User: Which surface of the target does this antibody Fv cover? The target is a DUF5606 domain-containing protein from a Bacteroidales bacterium.

Target: MDLKSILTISGKSGLFQVVSQNKERVIVESLLDKTRLPIYGSHRVSSLADIFIFTETEEKPLKDVLNKIFEIENGNQCIDPKSTDGALREYMGKIVPDYDRSRVYVSDMKKLFSWYNSLLNNDILPIKEEEEGKNNTEDNENTPLE

Starting design: VH: EVQLQESGPSLVKPSQTLSLTCSVTGDSSSVNEWSWIRKFPGNKLEYMGYITYRGGTRYHPSLKSRISITRDTSKNQHYLQLSSVTTEDTATYYCANDLLDYWGEGTLVTVSA VL: DIVLTQSPATLSVTPGDSVSLSCRASQSVFFFLHWYQQKSHESPRLLIKYVFFRESGIPSRFSGSGSGTDFTLSINSVETEDFGMYFCQQSGGRIPTFGGGTKLEIK

Predicted starting complex, target first:
Amino acid sequence: MDLKSILTISGKSGLFQVVSQNKERVIVESLLDKTRLPIYGSHRVSSLADIFIFTETEEKPLKDVLNKIFEIENGNQCIDPKSTDGALREYMGKIVPDYDRSRVYVSDMKKLFSWYNSLLNNDILPIKEEEEGKNNTEDNENTPLE
Amino acid sequence: EVQLQESGPSLVKPSQTLSLTCSVTGDSSSVNEWSWIRKFPGNKLEYMGYITYRGGTRYHPSLKSRISITRDTSKNQHYLQLSSVTTEDTATYYCANDLLDYWGEGTLVTVSA
Amino acid sequence: DIVLTQSPATLSVTPGDSVSLSCRASQSVFFFLHWYQQKSHESPRLLIKYVFFRESGIPSRFSGSGSGTDFTLSINSVETEDFGMYFCQQSGGRIPTFGGGTKLEIK
């Protein structure tokens, strides 16, 4: 499962998963309540695949952060997004130690953790890595050390 | 609706820094990111990068060492700087909103000795 | 980067012809594919967003189709004002990219 088919829609709560696409429409399903709706041209739609977290050096893709939370929590729920600001910042520091403290706000953390729990509850985590090209020309034959 | 207008010099010498301003008028309250795009001779478009309303930036990898996008929210302006230009940077430069549905008129910048 | 390959590079037609312009992505962009028209001395104009949806003011002779990696812009009964450049653009990757364009010209 990748994040390209997991969407936010401006003005609507929660995450949406694309469930069908044809010549005339895209149908999405809310991860909150399982209701389905068509996407219209008036919607402003974003893919979670386009999201990154600022760090002190480079931007970290959202999928890597989500998978890190999944690893640390052993596949369980993460911190409650309604926790205190201090608790959210401390937790964020465990997940992304070098997150950019001047550009990543608590509101972003609440959104991230809410998304994690929603994706977990819908069996979308962990996010699988895309396959690399073929690399069958390996030289992993056991060469004896001299 | 939002309106955008590019401004800046039309001629820049090689090795100098190209500096452009995008002035934004109209209702921009729903825009999350401001973009710069350029069109080369031969009709090729290159997305250069964006700046978010919080000041975060993302740049085309080929430009990352030379590009800077900044903003002044009090003036409703955002700025492009491209350092160490060569003749290959000759292009028409556009600013646009995040969905790329509102574009400025574009400004031709020629890099020539 | 996601590379968008447009074909043909040039399409010569007579007004009234119906045409299809192709855009192929190097990896899936899902439905985050958009089409632009650019006439001489003008800024790009968004025609179609999210594969299918015409922008306000775009004539119904323009339509889009496709998914994933293969997309088509169709113009039913080309009119003289339609001649110009057409670009596809993806927003499904880390950074937006544009196709190389198709020039629609009078035969």
């Amino acid at each position: 499962m990748d994040l390209k088919s997991i969407l936010t829609i401006s003005g609507k709560s929660g995450l949406f998963q694309v469930v069908s696409q044809n010549k005339e429409r895209v149908i999405v399903e809310s991860l909150l309540d399982k209701t389905r709706l068509p996407i219209y041209g008036s919607h402003r739609v974003s893919s979670l695949a386009d999201i990154f977290i600022f760090t002190e050096t480079e931007e970290k893709p959202l999928k890597d952060v989500l998978n890190k939370i999944f690893e640390i929590e052993n596949g369980n729920q993460c911190i409650d997004p309604k926790s205190t600001d201090g608790a959210l910042r401390e937790y964020m520091g465990k997940i992304v130690p070098d997150y950019d403290r001047s550009r990543v706000y608590v509101s972003d953390m609440k959104k991230l953790f809410s998304w994690y729990n929603s994706l977990l509850n819908n069996d979308i985590l962990p996010i699988k890595e895309e396959e690399e090209g073929k690399n069958n020309t390996e030289d992993n034959e056991n060469t004896p050390l001299e | 609706e939002v309106q955008l207008q590019e401004s800046g010099p039309s001629l820049v010498k090689p090795s100098q820094t190209l500096s452009l301003t995008c002035s934004v008028t109209g209702d921009s309250s729903s825009v999350n990111e401001w973009s710069w795009i350029r069109k080369f001779p031969g009709n090729k478009l290159e997305y250069m990068g964006y700046i978010t309303y919080r000041g975060g930036t993302r740049y085309h990898p080929s430009l990352k060492s030379r590009i800077s996008i900044t903003r002044d929210t009090s003036k409703n302006q955002h700025y492009l700087q491209l350092s160490s230009v060569t003749t290959e940077d000759t292009a028409t430069y556009y600013c646009a909103n995040d969905l790329l549905d509102y574009w400025g008129e574009g400004t031709l910048v020629t890099v020539s000795a | 980067d996601i590379v968008l390959t447009q074909s043909p590079a040039t399409l010569s037609v007579t007004p009234g012809d119906s045409v299809s312009l192709s855009c192929r992505a190097s990896q899936s962009v899902f439905f985050f594919l958009h089409w632009y028209q650019q006439k001489s001395h003008e800024s790009p104009r968004l025609l179609i967003k999210y594969v299918f949806f015409r922008e306000s003011g775009i004539p119904s002779r323009f339509s889009g189709s496709g998914s994933g990696t293969d997309f088509t812009l169709s113009i039913n009964s080309v009119e003289t004002e339609d001649f110009g450049m057409y670009f596809c653009q993806q927003s499904g990757g880390r950074i937006p990219t544009f196709g190389g364009g198709t020039k629609l010209e009078i035969k």

Advisor: The light chain (LC) covers a hydrophobic patch around target L7, V26 and V45, plus the loop at I39 to G41. The heavy chain (HC) meets target F52, Y105 and the charged R44, E59 and D108. Numbering is sequential along each chain. All structures and binding verdicts here come from computation, not measurement.

User: LC G92 grazes target K4 and D50. True or false: relative to the start, LC G92L would favor binding.

Advisor: True, by prediction, and the substitution is kept. Leucine also reaches target S47, while LC F30 loses its packing on target V18. It may fill spare space, though such faint contacts explain little.

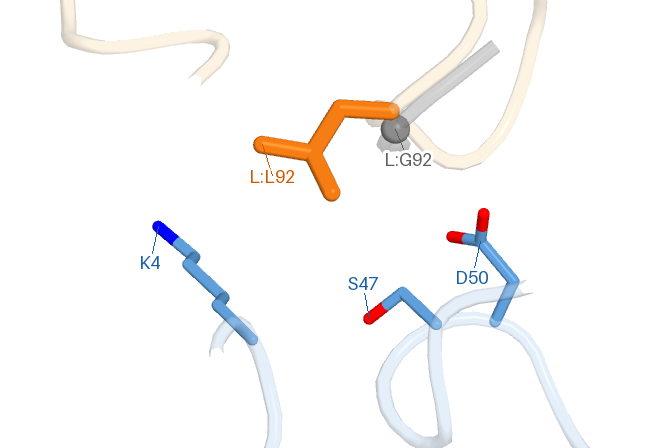
LC G92L is shown with the old residue gray, the new one orange, and target K4, S47 and D50 blue. Only one of the repeated predictions is pictured each time, with dashes for its possible hydrogen bonds; the text goes by what most predictions agree on, which may be fewer bonds.

User: LC Y50 hydrogen-bonds to the backbone of target V45, and LC R94 brushes target D50. Is LC Y50F/R94D an improvement or a regression over the best design so far?

Advisor: A large predicted regression, so it is dropped. The candidate cannot be placed reliably on the target. Phenylalanine lacks the bonding hydroxyl, and aspartate may be repelled by target D50; either could be responsible.

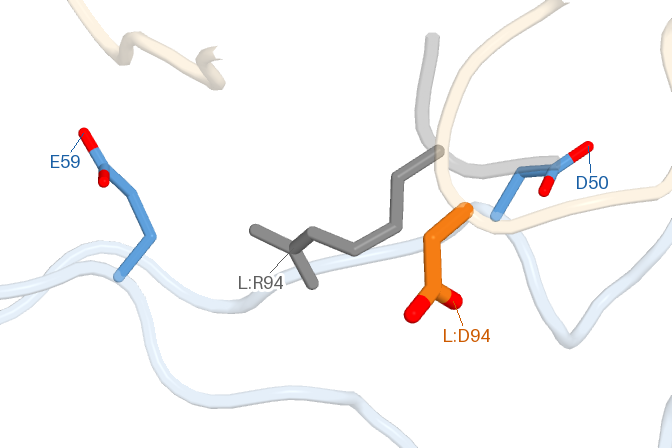
LC R94D appears with target D50 and E59.

User: HC R58 rests against target F52, and LC Y50 bonds to target V45. What is the expected affinity change for HC R58K with LC Y50H?

Advisor: A predicted decrease, so neither stays. Lysine finds no lasting partner, histidine only skims target V45, and LC K49 loses its bond to the backbone of target G41. Both shorter side chains may lack the necessary reach.

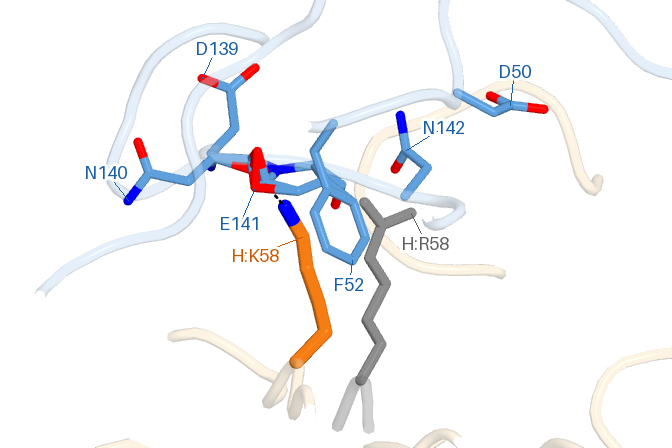
HC R58K is drawn with target D50, F52 and D139 to N142.

User: LC K49 bonds to target G41, and LC F53 lies against target Y40 and G41. Does LC K49Y/F53E weaken or strengthen the association?

Advisor: It weakens it greatly in the model and is discarded. No dependable binding arrangement emerges. Losing the lysine's bond, putting a charge where a ring packed, or both could unsettle the hold on this loop.

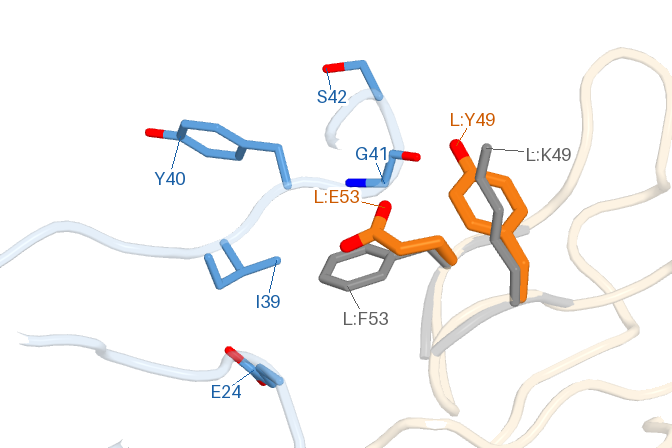
LC K49Y/F53E is laid onto the earlier design's pose, beside target E24 and I39 to S42.

User: HC T57 grazes target E59, while HC D101 has no consistent contact. Does HC T57A/D101E compromise recognition?

Advisor: No, predicted recognition improves, and both carry forward. Alanine lightly touches target F54 and E59, and glutamate still has no steady partner. The contacts do not explain the gain.

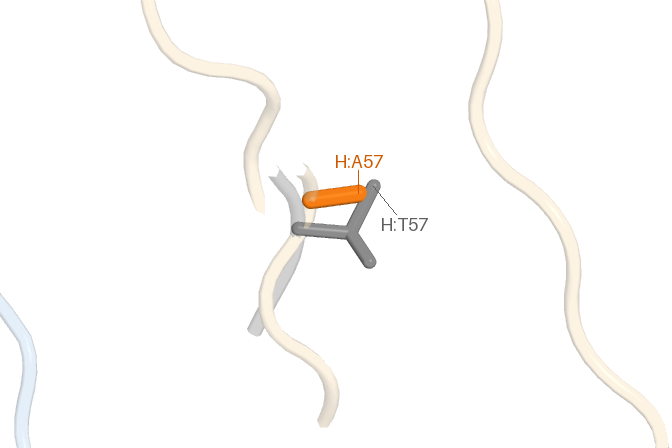
HC T57A is shown with no target residue near enough to draw.

User: HC R54 packs against target Y105 and forms a salt bridge with target D108. Assess whether HC R54W damages binding.

Advisor: It does; predicted binding suffers badly, so arginine stays. The complex has no trustworthy pose. Tryptophan offers a packing surface but no positive charge for target D108, a likely cause.

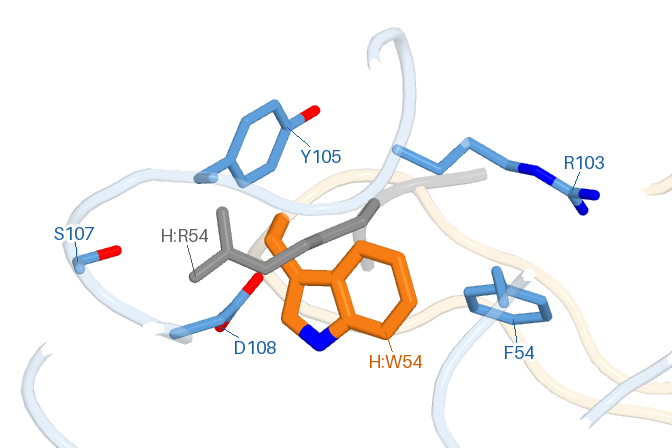
HC R54W appears among target F54, R103, Y105 and D108.

User: HC R58 now lies against target F52 and N142 and bonds to the backbone of target E141. True or false: HC R58K alone would favor binding.

Advisor: False; it is predicted to disfavor binding and is set aside. Lysine shifts onto target F54, while LC F30 gains a backbone hydrogen bond to target Q21. Since charge is preserved, arginine's flat, bond-rich guanidinium group probably matters.

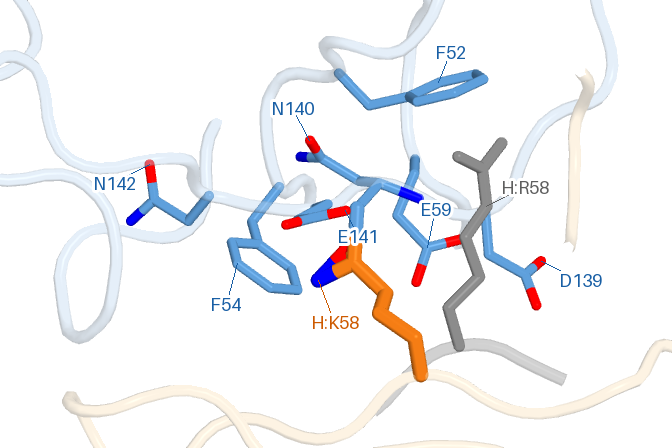
HC R58K is shown with target F52, F54, E59, E141 and N142.

User: HC R54 engages target Y105 and D108, and LC R94 now rests on target D139 and N140. Is HC R54F with LC R94K an improvement or a regression?

Advisor: A steep computed regression, and neither is kept. The binder's placement becomes uncertain. A second aromatic replacement for HC R54 again suggests the lost salt bridge, although LC R94K may contribute.

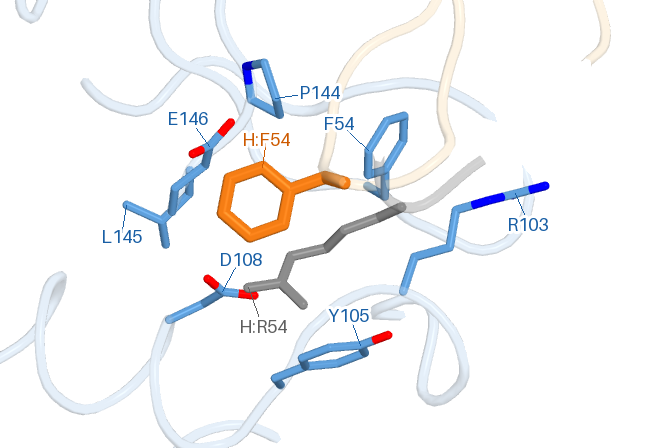
HC R54F is overlaid on the earlier design's pose, near target R103, Y105, D108 and E146.

User: LC F30 sits against target K4 and S5, and LC F53 against target Y40 and G41. What affinity change is expected for LC F30I/F53I?

Advisor: None to speak of is predicted, so the best design so far stands. Both isoleucines retain the packing, and LC I53 adds target I39. Elsewhere, LC F52 gains target R25 and LC Q27 loses a bond to target K4. Hydrophobic bulk without a ring seems sufficient.

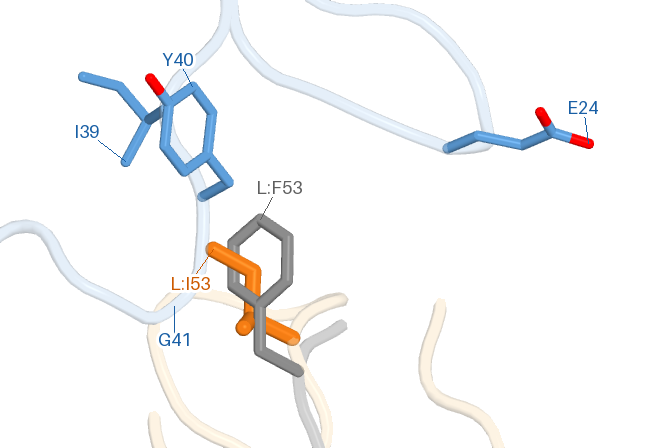
LC F53I is drawn beside target E24, I39, Y40 and G41.

User: HC G56 skims target F54 and R103, and LC G93 skims target D50. Does HC G56F with LC G93I weaken or strengthen the association?

Advisor: It strengthens the modelled association, and this candidate becomes the best design so far. Both new side chains settle against those same neighbors. They probably fill gaps left by glycine, though their contributions cannot be separated.

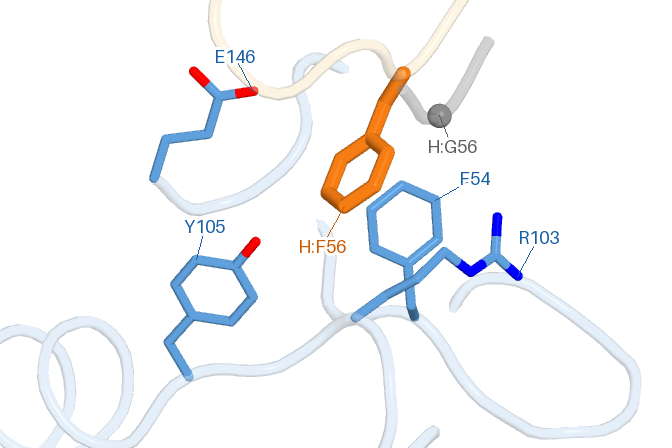
HC G56F appears with target F54, R103, Y105 and E146.

User: HC L99 leans on target R44. LC F30 contacts target K4 and S5, with a backbone bond to target Q21. Does HC L99Q with LC F30L compromise recognition?

Advisor: No, recognition is predicted to improve, and both are adopted. Each keeps its packing partners; the bond to target Q21 goes, and LC S28 gains a backbone bond to target K4. Leucine may let that loop settle, or glutamine may suit its charged neighbor.

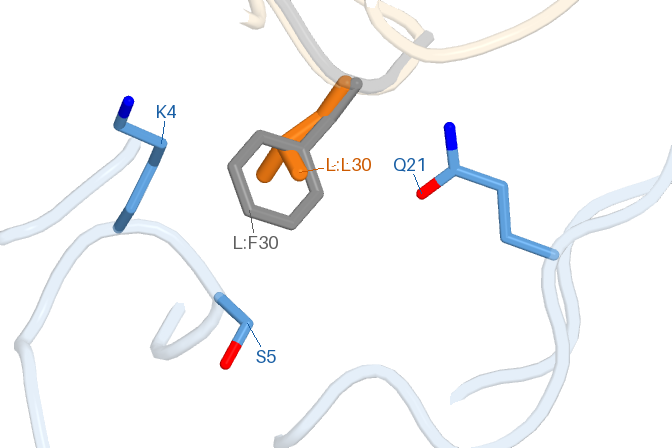
LC F30L is shown beside target K4, S5 and Q21.

User: HC E33 lies near the like-charged target E146, and HC D98 forms a salt bridge with target R44. Assess whether HC E33D/D98G damages binding.

Advisor: It doesn't; predicted binding is stable, but the pair is not adopted. Neither new residue holds a contact, and LC K49 loses its bond to target G41. The bridge may be dispensable, or reduced repulsion may offset its loss.

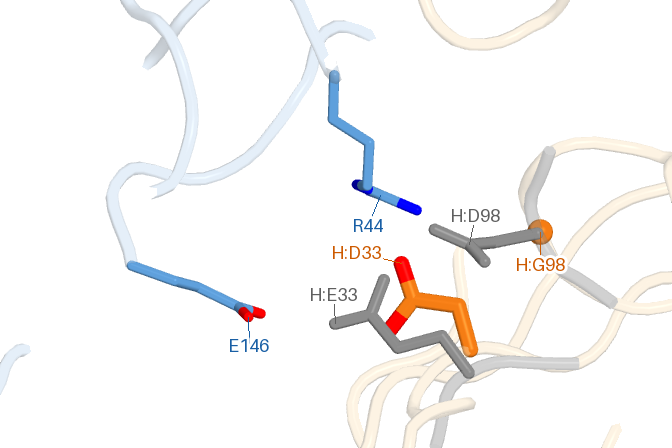
HC E33D/D98G is drawn with target R44 and E146.

User: True or false: HC E33R, reversing that charge near target E146, would favor binding.

Advisor: False; computed binding is about the same, and glutamate remains. Arginine merely brushes target D50 and forms no bridge to E146, so any repulsion it relieves is probably minor.

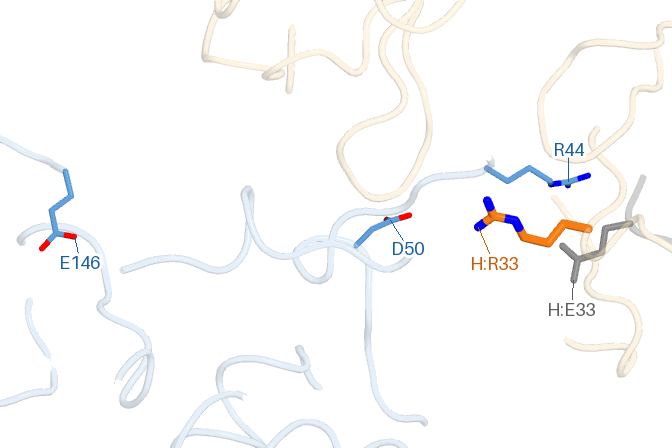
HC E33R appears with target R44, D50 and E146.

User: HC Q99 rests on target R44. Is HC Q99E an improvement or a regression?

Advisor: Neither; it is predicted to perform on par, so glutamine stays. Glutamate lies against target R44 without forming a salt bridge, suggesting that packing matters more than charge here.

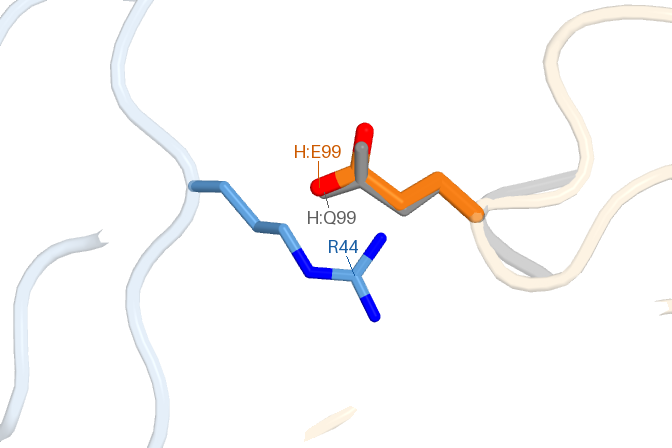
HC Q99E is shown next to target R44.

User: HC R58 now contacts target F52, E59, E141 and N142, while LC F31 covers target L7, V26 and V45. What affinity change is expected for HC R58P with LC F31S?

Advisor: A large predicted decrease, and the candidate is dropped. Proline rests on target P144, with no salt bridges, and serine hydrogen-bonds to target Q21. LC S28 and L30 lose their hold on target K4, and LC F32 on target S46. Removing the arginine and uncovering the hydrophobic patch could both contribute.

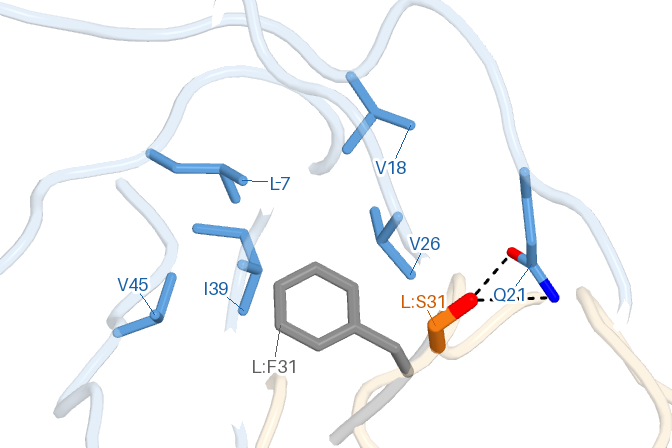
LC F31S is drawn with target L7, Q21, V26 and V45.

User: Which design is best overall?

Advisor: The one carrying HC G56F/T57A/L99Q/D101E and LC F30L/G92L/G93I. It is predicted to bind far better than the start, with a confidently modelled interface.

Final design: VH: EVQLQESGPSLVKPSQTLSLTCSVTGDSSSVNEWSWIRKFPGNKLEYMGYITYRGFARYHPSLKSRISITRDTSKNQHYLQLSSVTTEDTATYYCANDQLEYWGEGTLVTVSA VL: DIVLTQSPATLSVTPGDSVSLSCRASQSVLFFLHWYQQKSHESPRLLIKYVFFRESGIPSRFSGSGSGTDFTLSINSVETEDFGMYFCQQSLIRIPTFGGGTKLEIK

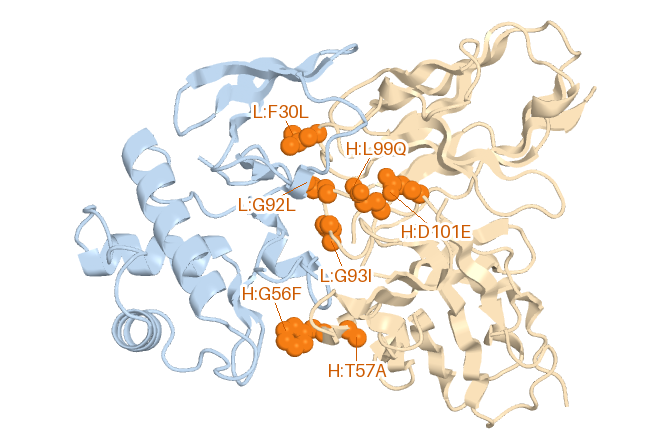
The whole complex shows the target pale blue, the binder pale orange and the changed side chains as orange spheres.

User: What does this target want from a binder?

Advisor: The predictions favor arginines at HC 54 and 58, each combining aromatic packing with salt bridges to target acids. They also favor keeping LC F31 and F32 on the hydrophobic patch, and LC K49 and Y50 bonded to the target backbone, though that evidence comes from contacts and paired substitutions.

Hydrophobic bulk in place of glycine is favored at LC 92 and, jointly, at HC 56 and LC 93. LC 30 and 53 appear to accept aliphatic side chains, while HC 33 and 99 tolerate changes in charge.

The predictions argue against aromatics at HC 54 and even lysine at HC 58. Less certainly, they disfavor serine at LC 31, losing the tyrosine at LC 50, and acids at LC 53 or 94.